# Side-chain swaps in a minibinder against an AraC effector-binding domain

The target was the AraC effector-binding domain-containing protein from Candidatus Methanomassiliicoccus intestinalis.

Target sequence, possibly a single domain of the protein: MNYNAVIKEIPEYIMYCKSGVIADWDSLVEFIHSAADECLAANPDMECDDSAYNFITYPNGFGGDGNILLEYYEAVKAFGNETKSIKFKKIEKTKAVCVLHKGSYEGLKFAYAFAFQYLKENGYAMSEPPRECYIDGCWNKESVSEYLTEIQIPVDL

Starting binder sequence: MFTFKETSEKRLKELKTLSKETQDYLHEKIEEGNFEEAYDKLKEELGVKDDGVLVFFYIVLAFVLPR

Computed backbone of the complex, before any changes:
Amino acid sequence: MNYNAVIKEIPEYIMYCKSGVIADWDSLVEFIHSAADECLAANPDMECDDSAYNFITYPNGFGGDGNILLEYYEAVKAFGNETKSIKFKKIEKTKAVCVLHKGSYEGLKFAYAFAFQYLKENGYAMSEPPRECYIDGCWNKESVSEYLTEIQIPVDL
Amino acid sequence: MFTFKETSEKRLKELKTLSKETQDYLHEKIEEGNFEEAYDKLKEELGVKDDGVLVFFYIVLAFVLPR
Repeated sequence: MNYNAVIKEIPEYIMYCKSGVIADWDSLVEFIHSAADECLAANPDMECDDSAYNFITYPNGFGGDGNILLEYYEAVKAFGNETKSIKFKKIEKTKAVCVLHKGSYEGLKFAYAFAFQYLKENGYAMSEPPRECYIDGCWNKESVSEYLTEIQIPVDL
Repeated sequence: MFTFKETSEKRLKELKTLSKETQDYLHEKIEEGNFEEAYDKLKEELGVKDDGVLVFFYIVLAFVLPR
């Protein structure tokens, strides 16, 4: 695997988010779709941000004793109507160590290892949980070898 | 430094059940960038197959568990 780490300044965004728990990784896509559907139902005229920025994060780490606590975030043009599970937030400008992973999700653990080793070697401190940004996947690629995921680790410099 | 406090404490306890020789092996592989060997050792010693849990063990090993 040929990884490279870059530091990006991620812009400020208005984002909606949904927190939840899934029983296994097979439920991840359904969770994302349910978040988007719920938000749109409460906000029929809502527009996604031009950047299409969205991500999954894991507030308590990557799984534990069976259940996976996760949050989905998607950038939108304006604050909208909240539900019990959908909240709107202004996510502040953030510096992050970013690593692109091309290929199946089984290989993501090596992208994470590379990213965290980069933080350690450069003395960076992780400031927030990593963000998984799914750039290409089953919706636009026929082969898992062409999936593209960016791991973004927010840091304090 | 941000940490996943509740889950980190659990994983730290599990890592501390490993022999010092195994802990030193894991730290050495991480320092060398030999991620596959580090993950293979974690799978062998802890019986973990979930990649998310493996990544989390790696984070705790790299940043929380002292050498």

All structures and outcomes were computed rather than measured, with each effect judged by comparing predicted interfaces.

## Round 1: T7L/D50W

Binder T7, in helix 1, hydrogen-bonded to the backbone of target N60, while binder D50, in a loop, hydrogen-bonded to target W25. The model predicted that T7L/D50W weakened the interface, and the starting design remained the parent sequence.

The variant could not be placed reliably on the target. Replacing small polar groups with hydrophobic ones may have cost those hydrogen bonds, but the two effects could not be separated.

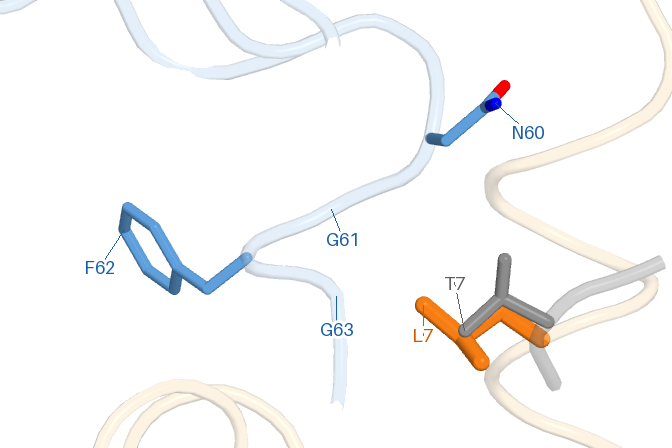
Binder swap T7L, with the old side chain in gray, the new one in orange and target N60, G61, F62 and G63 in blue. The close-ups each come from a single predicted structure, whose polar contacts are dashed; a bond that most other predictions lack is treated as absent in the text.

## Round 2: F2Y/A62V

Binder loop residue F2 lay along target M126 to P129, sharing a backbone hydrogen bond with M126. In helix 4, the backbone of binder A62 hydrogen-bonded to target K120. In summary, F2Y/A62V was a predicted improvement, and it became the parent sequence.

Y2 rested against target M126, E128 and P129, and V62 against target K120, without either earlier hydrogen bond. Binder Y58 also gained contact with target F116. Better nonpolar packing, such as valine against the lysine's hydrocarbon stem, may have helped, although neither swap was tested alone.

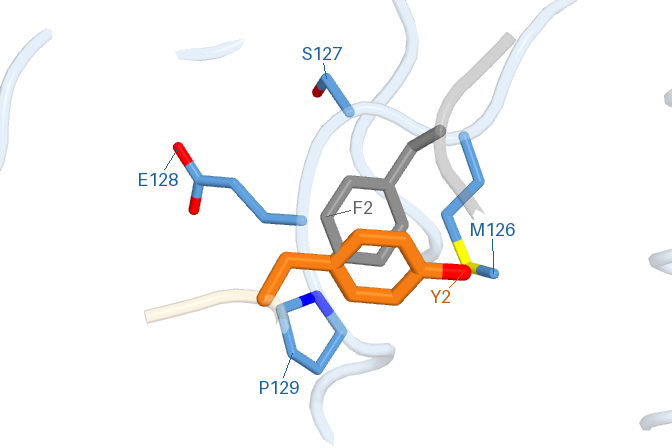
Binder swap F2Y beside target M126, S127, E128 and P129, with the old binder overlaid on the new pose.

## Round 3: Y39E

Binder Y39, in helix 3, nestled against target K109, F110 and A113 and hydrogen-bonded to the K109 backbone. Y39E was expected to leave the binder holding the target far less tightly, and it was dropped.

No dependable binding geometry emerged. Glutamate is shorter and charged, and probably could not replace an aromatic ring on this largely nonpolar stretch of target helix.

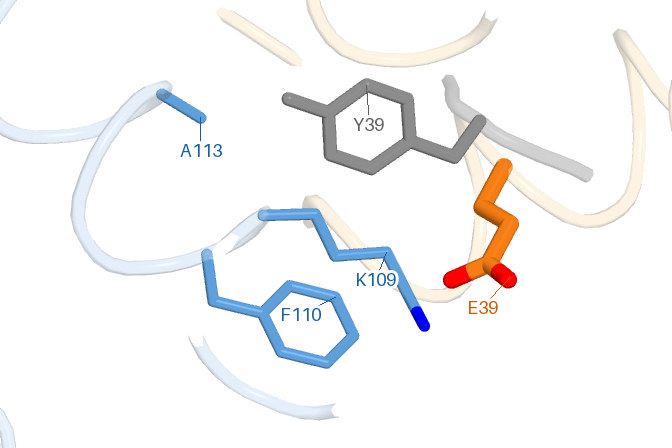
Binder swap Y39E with target K109, F110 and A113.

## Round 4: T7D

In the parent sequence, binder T7 now only grazed target N60. According to the model, T7D weakened the predicted interface, so threonine stayed.

The variant's placement was uncertain. Since leucine had also appeared in a losing variant, the target loop may have preferred a small, neutral, polar neighbour, though that earlier round included a second swap.

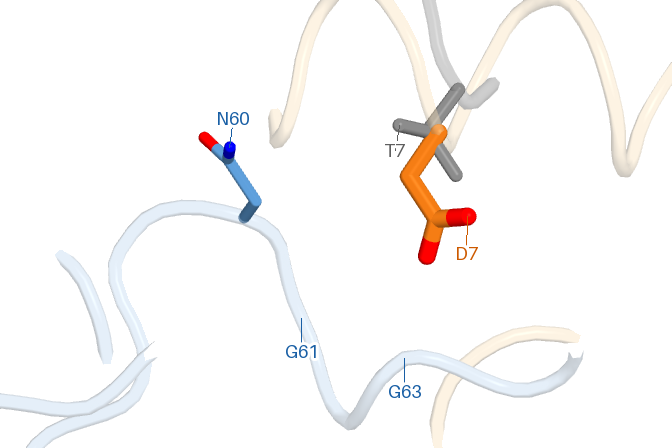
Binder swap T7D with target N60, G61 and G63.

## Round 5: L54F

Binder L54, in helix 4, made no consistent contact with the target. The prediction for L54F amounted to a large setback, and leucine was retained.

The model found no convincing complex, and the contacts did not explain why. A bulkier ring might have disturbed the packing of the binder's own helices.

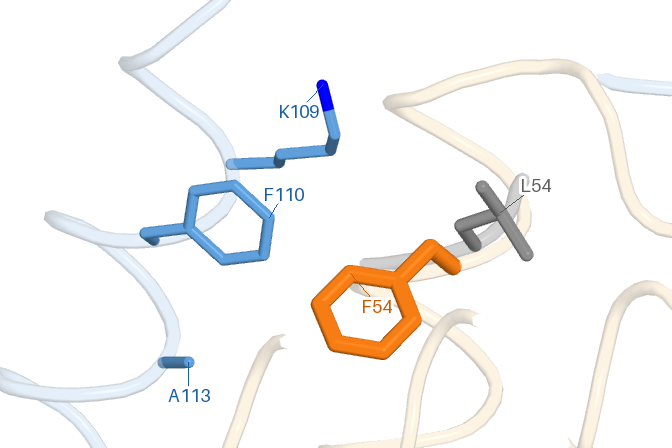
Binder swap L54F with target K109, F110 and A113.

## Round 6: E36F

Binder E36, in helix 3, leaned against target F110. As modelled, E36F left the binder attached far less tightly, and the parent sequence stood.

The new ring could not be located with confidence. Pairing two phenylalanines can look attractive, but glutamate may have fitted better by offering its methylene groups to the target ring while keeping its charged tip in water.

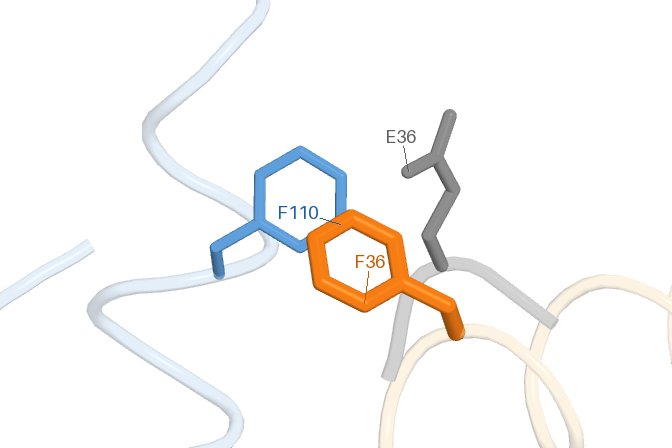
Binder swap E36F with target F110.

## Round 7: T3Y/G52F

Binder T3, in the N-terminal loop, brushed target P59, and binder G52, in helix 4, lay just within reach of target F62. The model predicted a weaker interface for T3Y/G52F, and neither swap was kept.

Y3 settled against target P59 and P129, and F52 against target W25, Y58 and F62. However, binder Y2 lost target E128 and P129, and the binder's own Y58 lost target F116. The added bulk seemed to create contacts at the expense of existing ones, though which swap was responsible remained open.

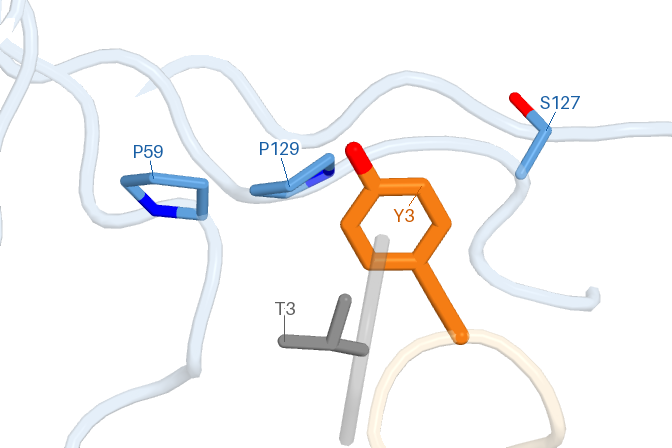
Binder swap T3Y beside target P59, S127 and P129, with the old binder overlaid on the new pose.

## Round 8: Y39W

Binder Y39 still covered target K109, F110 and A113 and hydrogen-bonded to the K109 backbone. In summary, Y39W was a large predicted setback and was set aside.

No trustworthy arrangement was obtained. Taken with Y39E, this suggested that the site required tyrosine's particular combination of ring size and hydroxyl position, which even another aromatic residue could not reproduce.

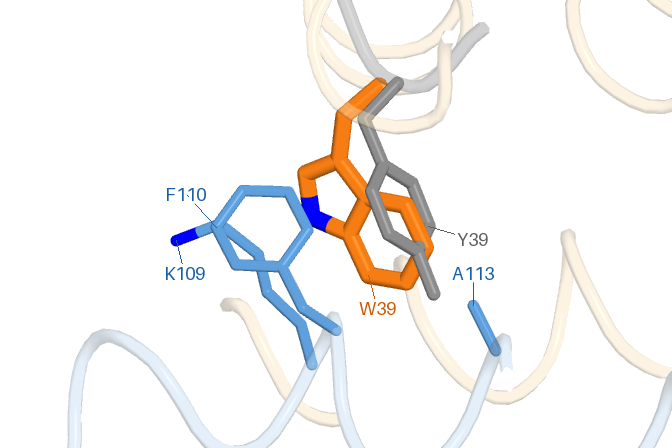
Binder swap Y39W with target K109, F110 and A113.

## Round 9: E36W/Y58L

Binder E36 touched target F110. Binder Y58, in helix 4, lay against target A113 and F116, with hydrogen bonds to Q117 and the A113 backbone. E36W/Y58L was expected to leave binding much looser, and the parent sequence was unchanged.

The complex was too uncertain to show new contacts. Leucine could not supply tyrosine's side-chain hydrogen bonds, but an aromatic residue at binder position 36 had already fared badly alone, so the loss could not be assigned to Y58L.

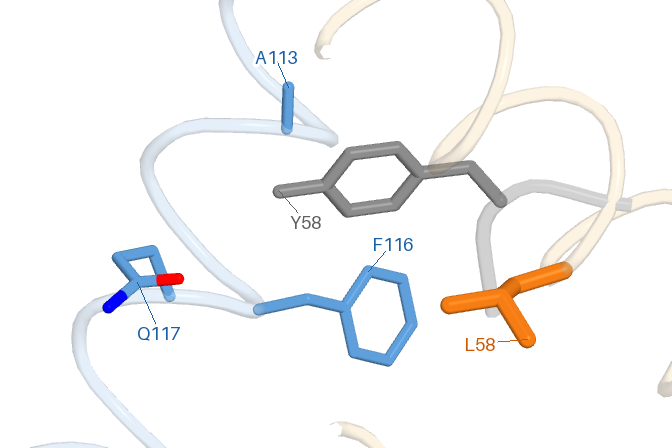
Binder swap Y58L with target A113, F116 and Q117.

## Round 10: M1F

Binder M1, at the tip of the N-terminal loop, had no lasting contact with the target. The model predicted that M1F greatly weakened the interface, so methionine stayed.

The variant had no well-defined position on the target, and the contacts offered no explanation for so large an effect.

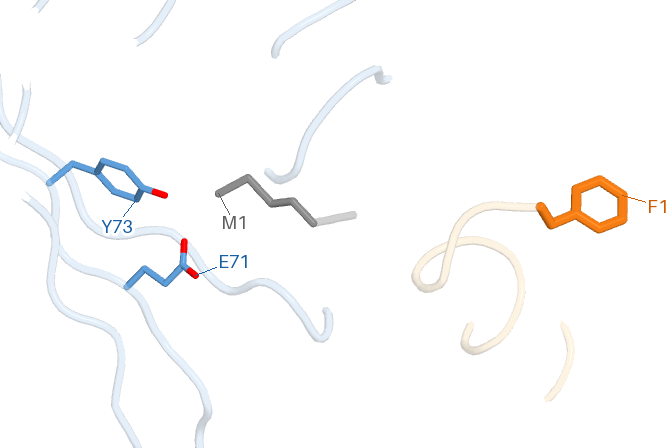
Binder swap M1F beside target E71 and Y73, with the variant overlaid on the earlier design's pose.

## Round 11: K10S/E36V

Binder K10, in helix 1, formed a salt bridge with target D65, while binder E36 rested on target F110. The computed verdict on K10S/E36V was a large setback, and both swaps were discarded.

No reliable complex was predicted. Serine is too short and lacks the charge to replace lysine's ion pair, and valine is less favorable in a helix than glutamate. Either change could have contributed.

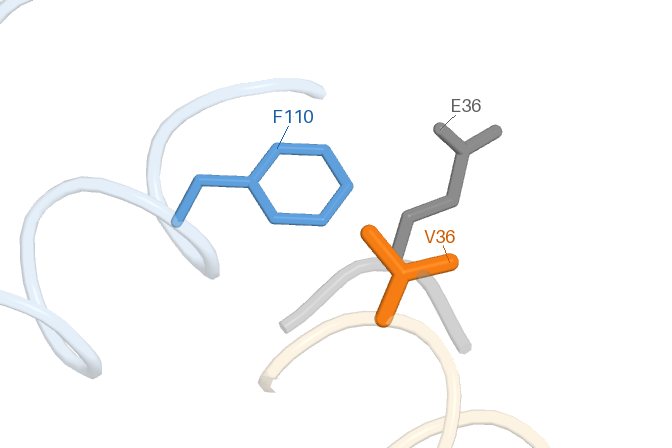
Binder swap E36V with target F110.

## Round 12: D51Y

Binder D51, at the start of helix 4, sat against target K109 and formed a salt bridge with it. By prediction, D51Y left the binder gripping the target far less tightly, and aspartate was retained.

Where the tyrosine would sit remained unclear. The swap removed a negative partner for the lysine and added considerable bulk, both plausible reasons for the loss.

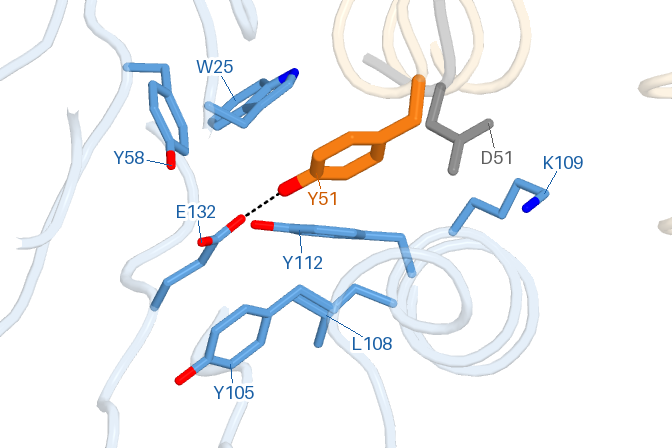
Binder swap D51Y with target W25, Y58, Y105, L108, K109, Y112 and E132.

## Round 13: Y2F/E36F

Binder Y2 contacted target M126, E128 and P129, and binder E36 contacted target F110. The model indicated a much weaker predicted interface for Y2F/E36F, which was not carried forward.

The partners could not be fitted together with confidence. E36F alone had produced a large loss and could have accounted for this one, so the round revealed little about restoring phenylalanine at binder position 2.

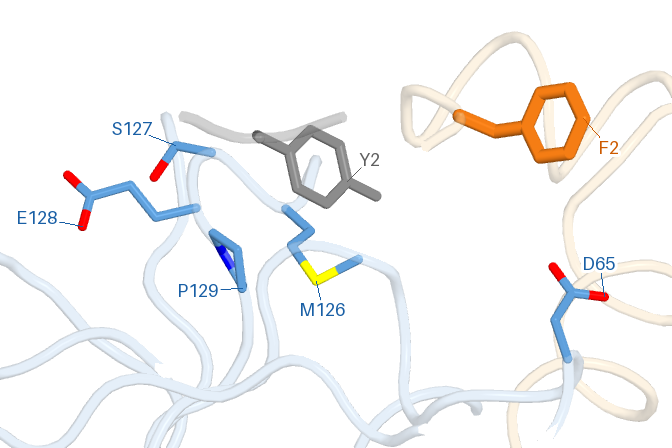
Binder swap Y2F beside target D65 and M126 to P129, with the variant overlaid on the earlier design's pose.

## Round 14: R11T

Binder R11, in helix 1, made only glancing contact with target G63 and G64. In summary, R11T was a large computed setback, and arginine stayed.

The binding geometry became uncertain, which such light contacts hardly explained. Arginine's charge may have complemented nearby target D65, or the β-branched threonine may have unsettled the helix.

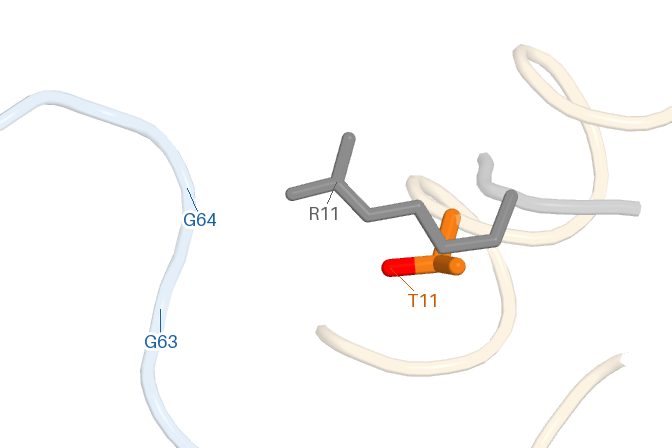
Binder swap R11T with target G63 and G64.

## Round 15: D51P

Binder D51 still lay against target K109, joined to it by a salt bridge. D51P was expected to leave the binder bound far less tightly, and it was rejected.

The model gave no credible placement. Proline may have imposed its own backbone constraints, but the losses with two such different residues, proline and tyrosine, pointed to the missing negative charge as a shared cause.

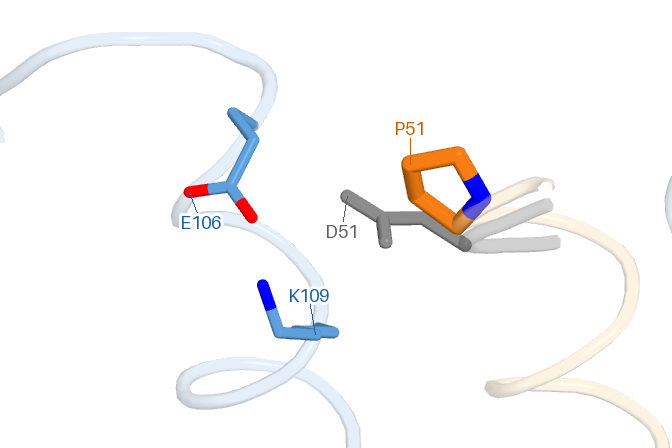
Binder swap D51P with target E106 and K109.

## Round 16: I59F

Binder I59, in helix 4, rested against target F116. The model predicted that I59F greatly strengthened the interface, and the variant became the parent sequence.

F59 kept the contact with target F116 and also reached M126, probably filling a hydrophobic space that isoleucine could not span. Elsewhere, binder M1 met target L69, binder F4 formed a backbone-to-backbone hydrogen bond with target P59, and the backbone of binder I30 hydrogen-bonded to target Q117. Binder Y2 lost target E128 and P129, and binder Y58 lost its hydrogen bond to the target A113 backbone.

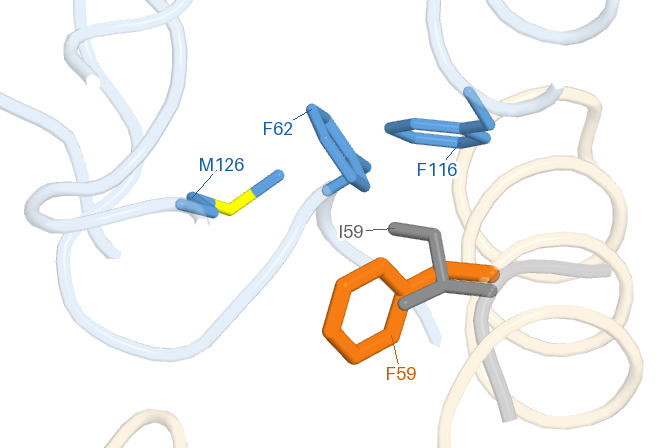
Binder swap I59F with target F62, F116 and M126.

## Round 17: Y58V

Binder Y58 now touched target A113 and hydrogen-bonded to target Q117. The prediction for Y58V amounted to an improvement, and the swap was kept.

V58 stayed against target A113 but gave up the bond to Q117. Binder Y2 gained packing and a backbone-to-backbone hydrogen bond with target M126, plus a hydrogen bond to the target P59 backbone. The contacts just acquired by binder M1, F4 and I30 disappeared. The smaller side chain may have allowed the binder to settle differently, since the local contacts alone did not explain the gain.

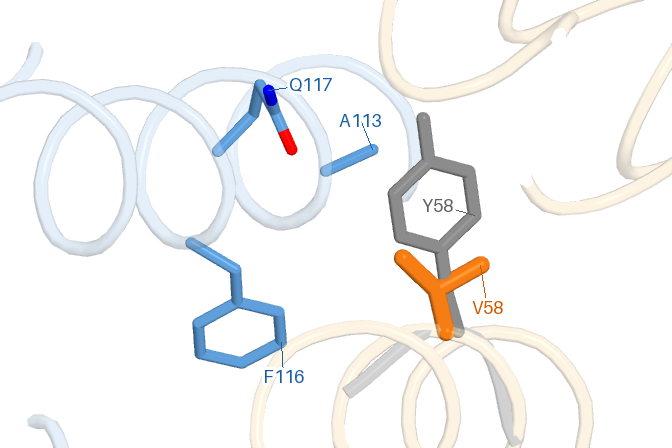
Binder swap Y58V with target A113, F116 and Q117.

## What the predictions favored

The best design of the series carried F2Y/Y58V/I59F/A62V. Its interface was confidently modelled, and its predicted binding was far better than that of the starting design.

Final binder sequence: MYTFKETSEKRLKELKTLSKETQDYLHEKIEEGNFEEAYDKLKEELGVKDDGVLVFFVFVLVFVLPR

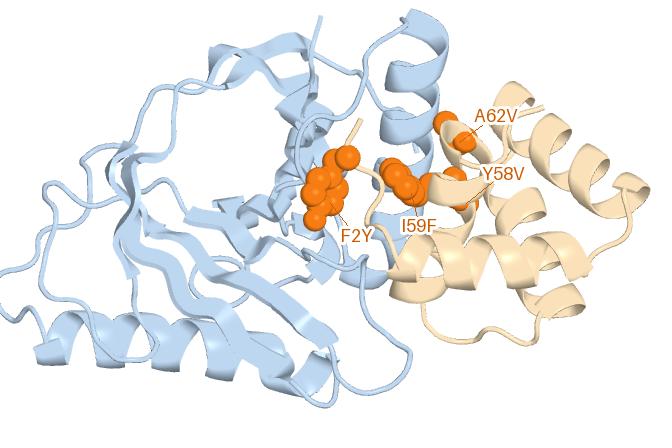
The whole final complex, with the target in pale blue, the binder in pale orange and the side chains that differ from the start as orange spheres.

The predictions favored a hydrophobic face on binder helix 4, where V55, F59, V62 and F63 gathered around target F116. Phenylalanine at binder position 59, reaching to target M126, gave the largest gain, and with it in place a compact valine was preferred to tyrosine at 58. On binder helix 3, F35 and Y39 covered target F110 and A113, with tyrosine strongly preferred to glutamate or tryptophan. Binder Y2 and F4 supplied aromatic rings for the target loops around P59 and M126 to P129.

Polar partners surrounded this core. Binder D51 paired with target K109, binder K10 and R11 formed salt bridges with target D65, and binder T7 and D50 hydrogen-bonded to target N60 and W25, respectively. Single swaps supported keeping an acid at binder position 51, arginine at 11, threonine at 7 and glutamate at 36, whereas K10 and D50 were changed only alongside other residues.

The predictions disfavored removing these polar groups or adding rings indiscriminately. Phenylalanine at binder position 1, 36 or 54 was costly, and T3Y/G52F lost ground despite its new contacts. Added bulk was most clearly rewarded where it extended an existing hydrophobic contact and left the surrounding charge pairs in place.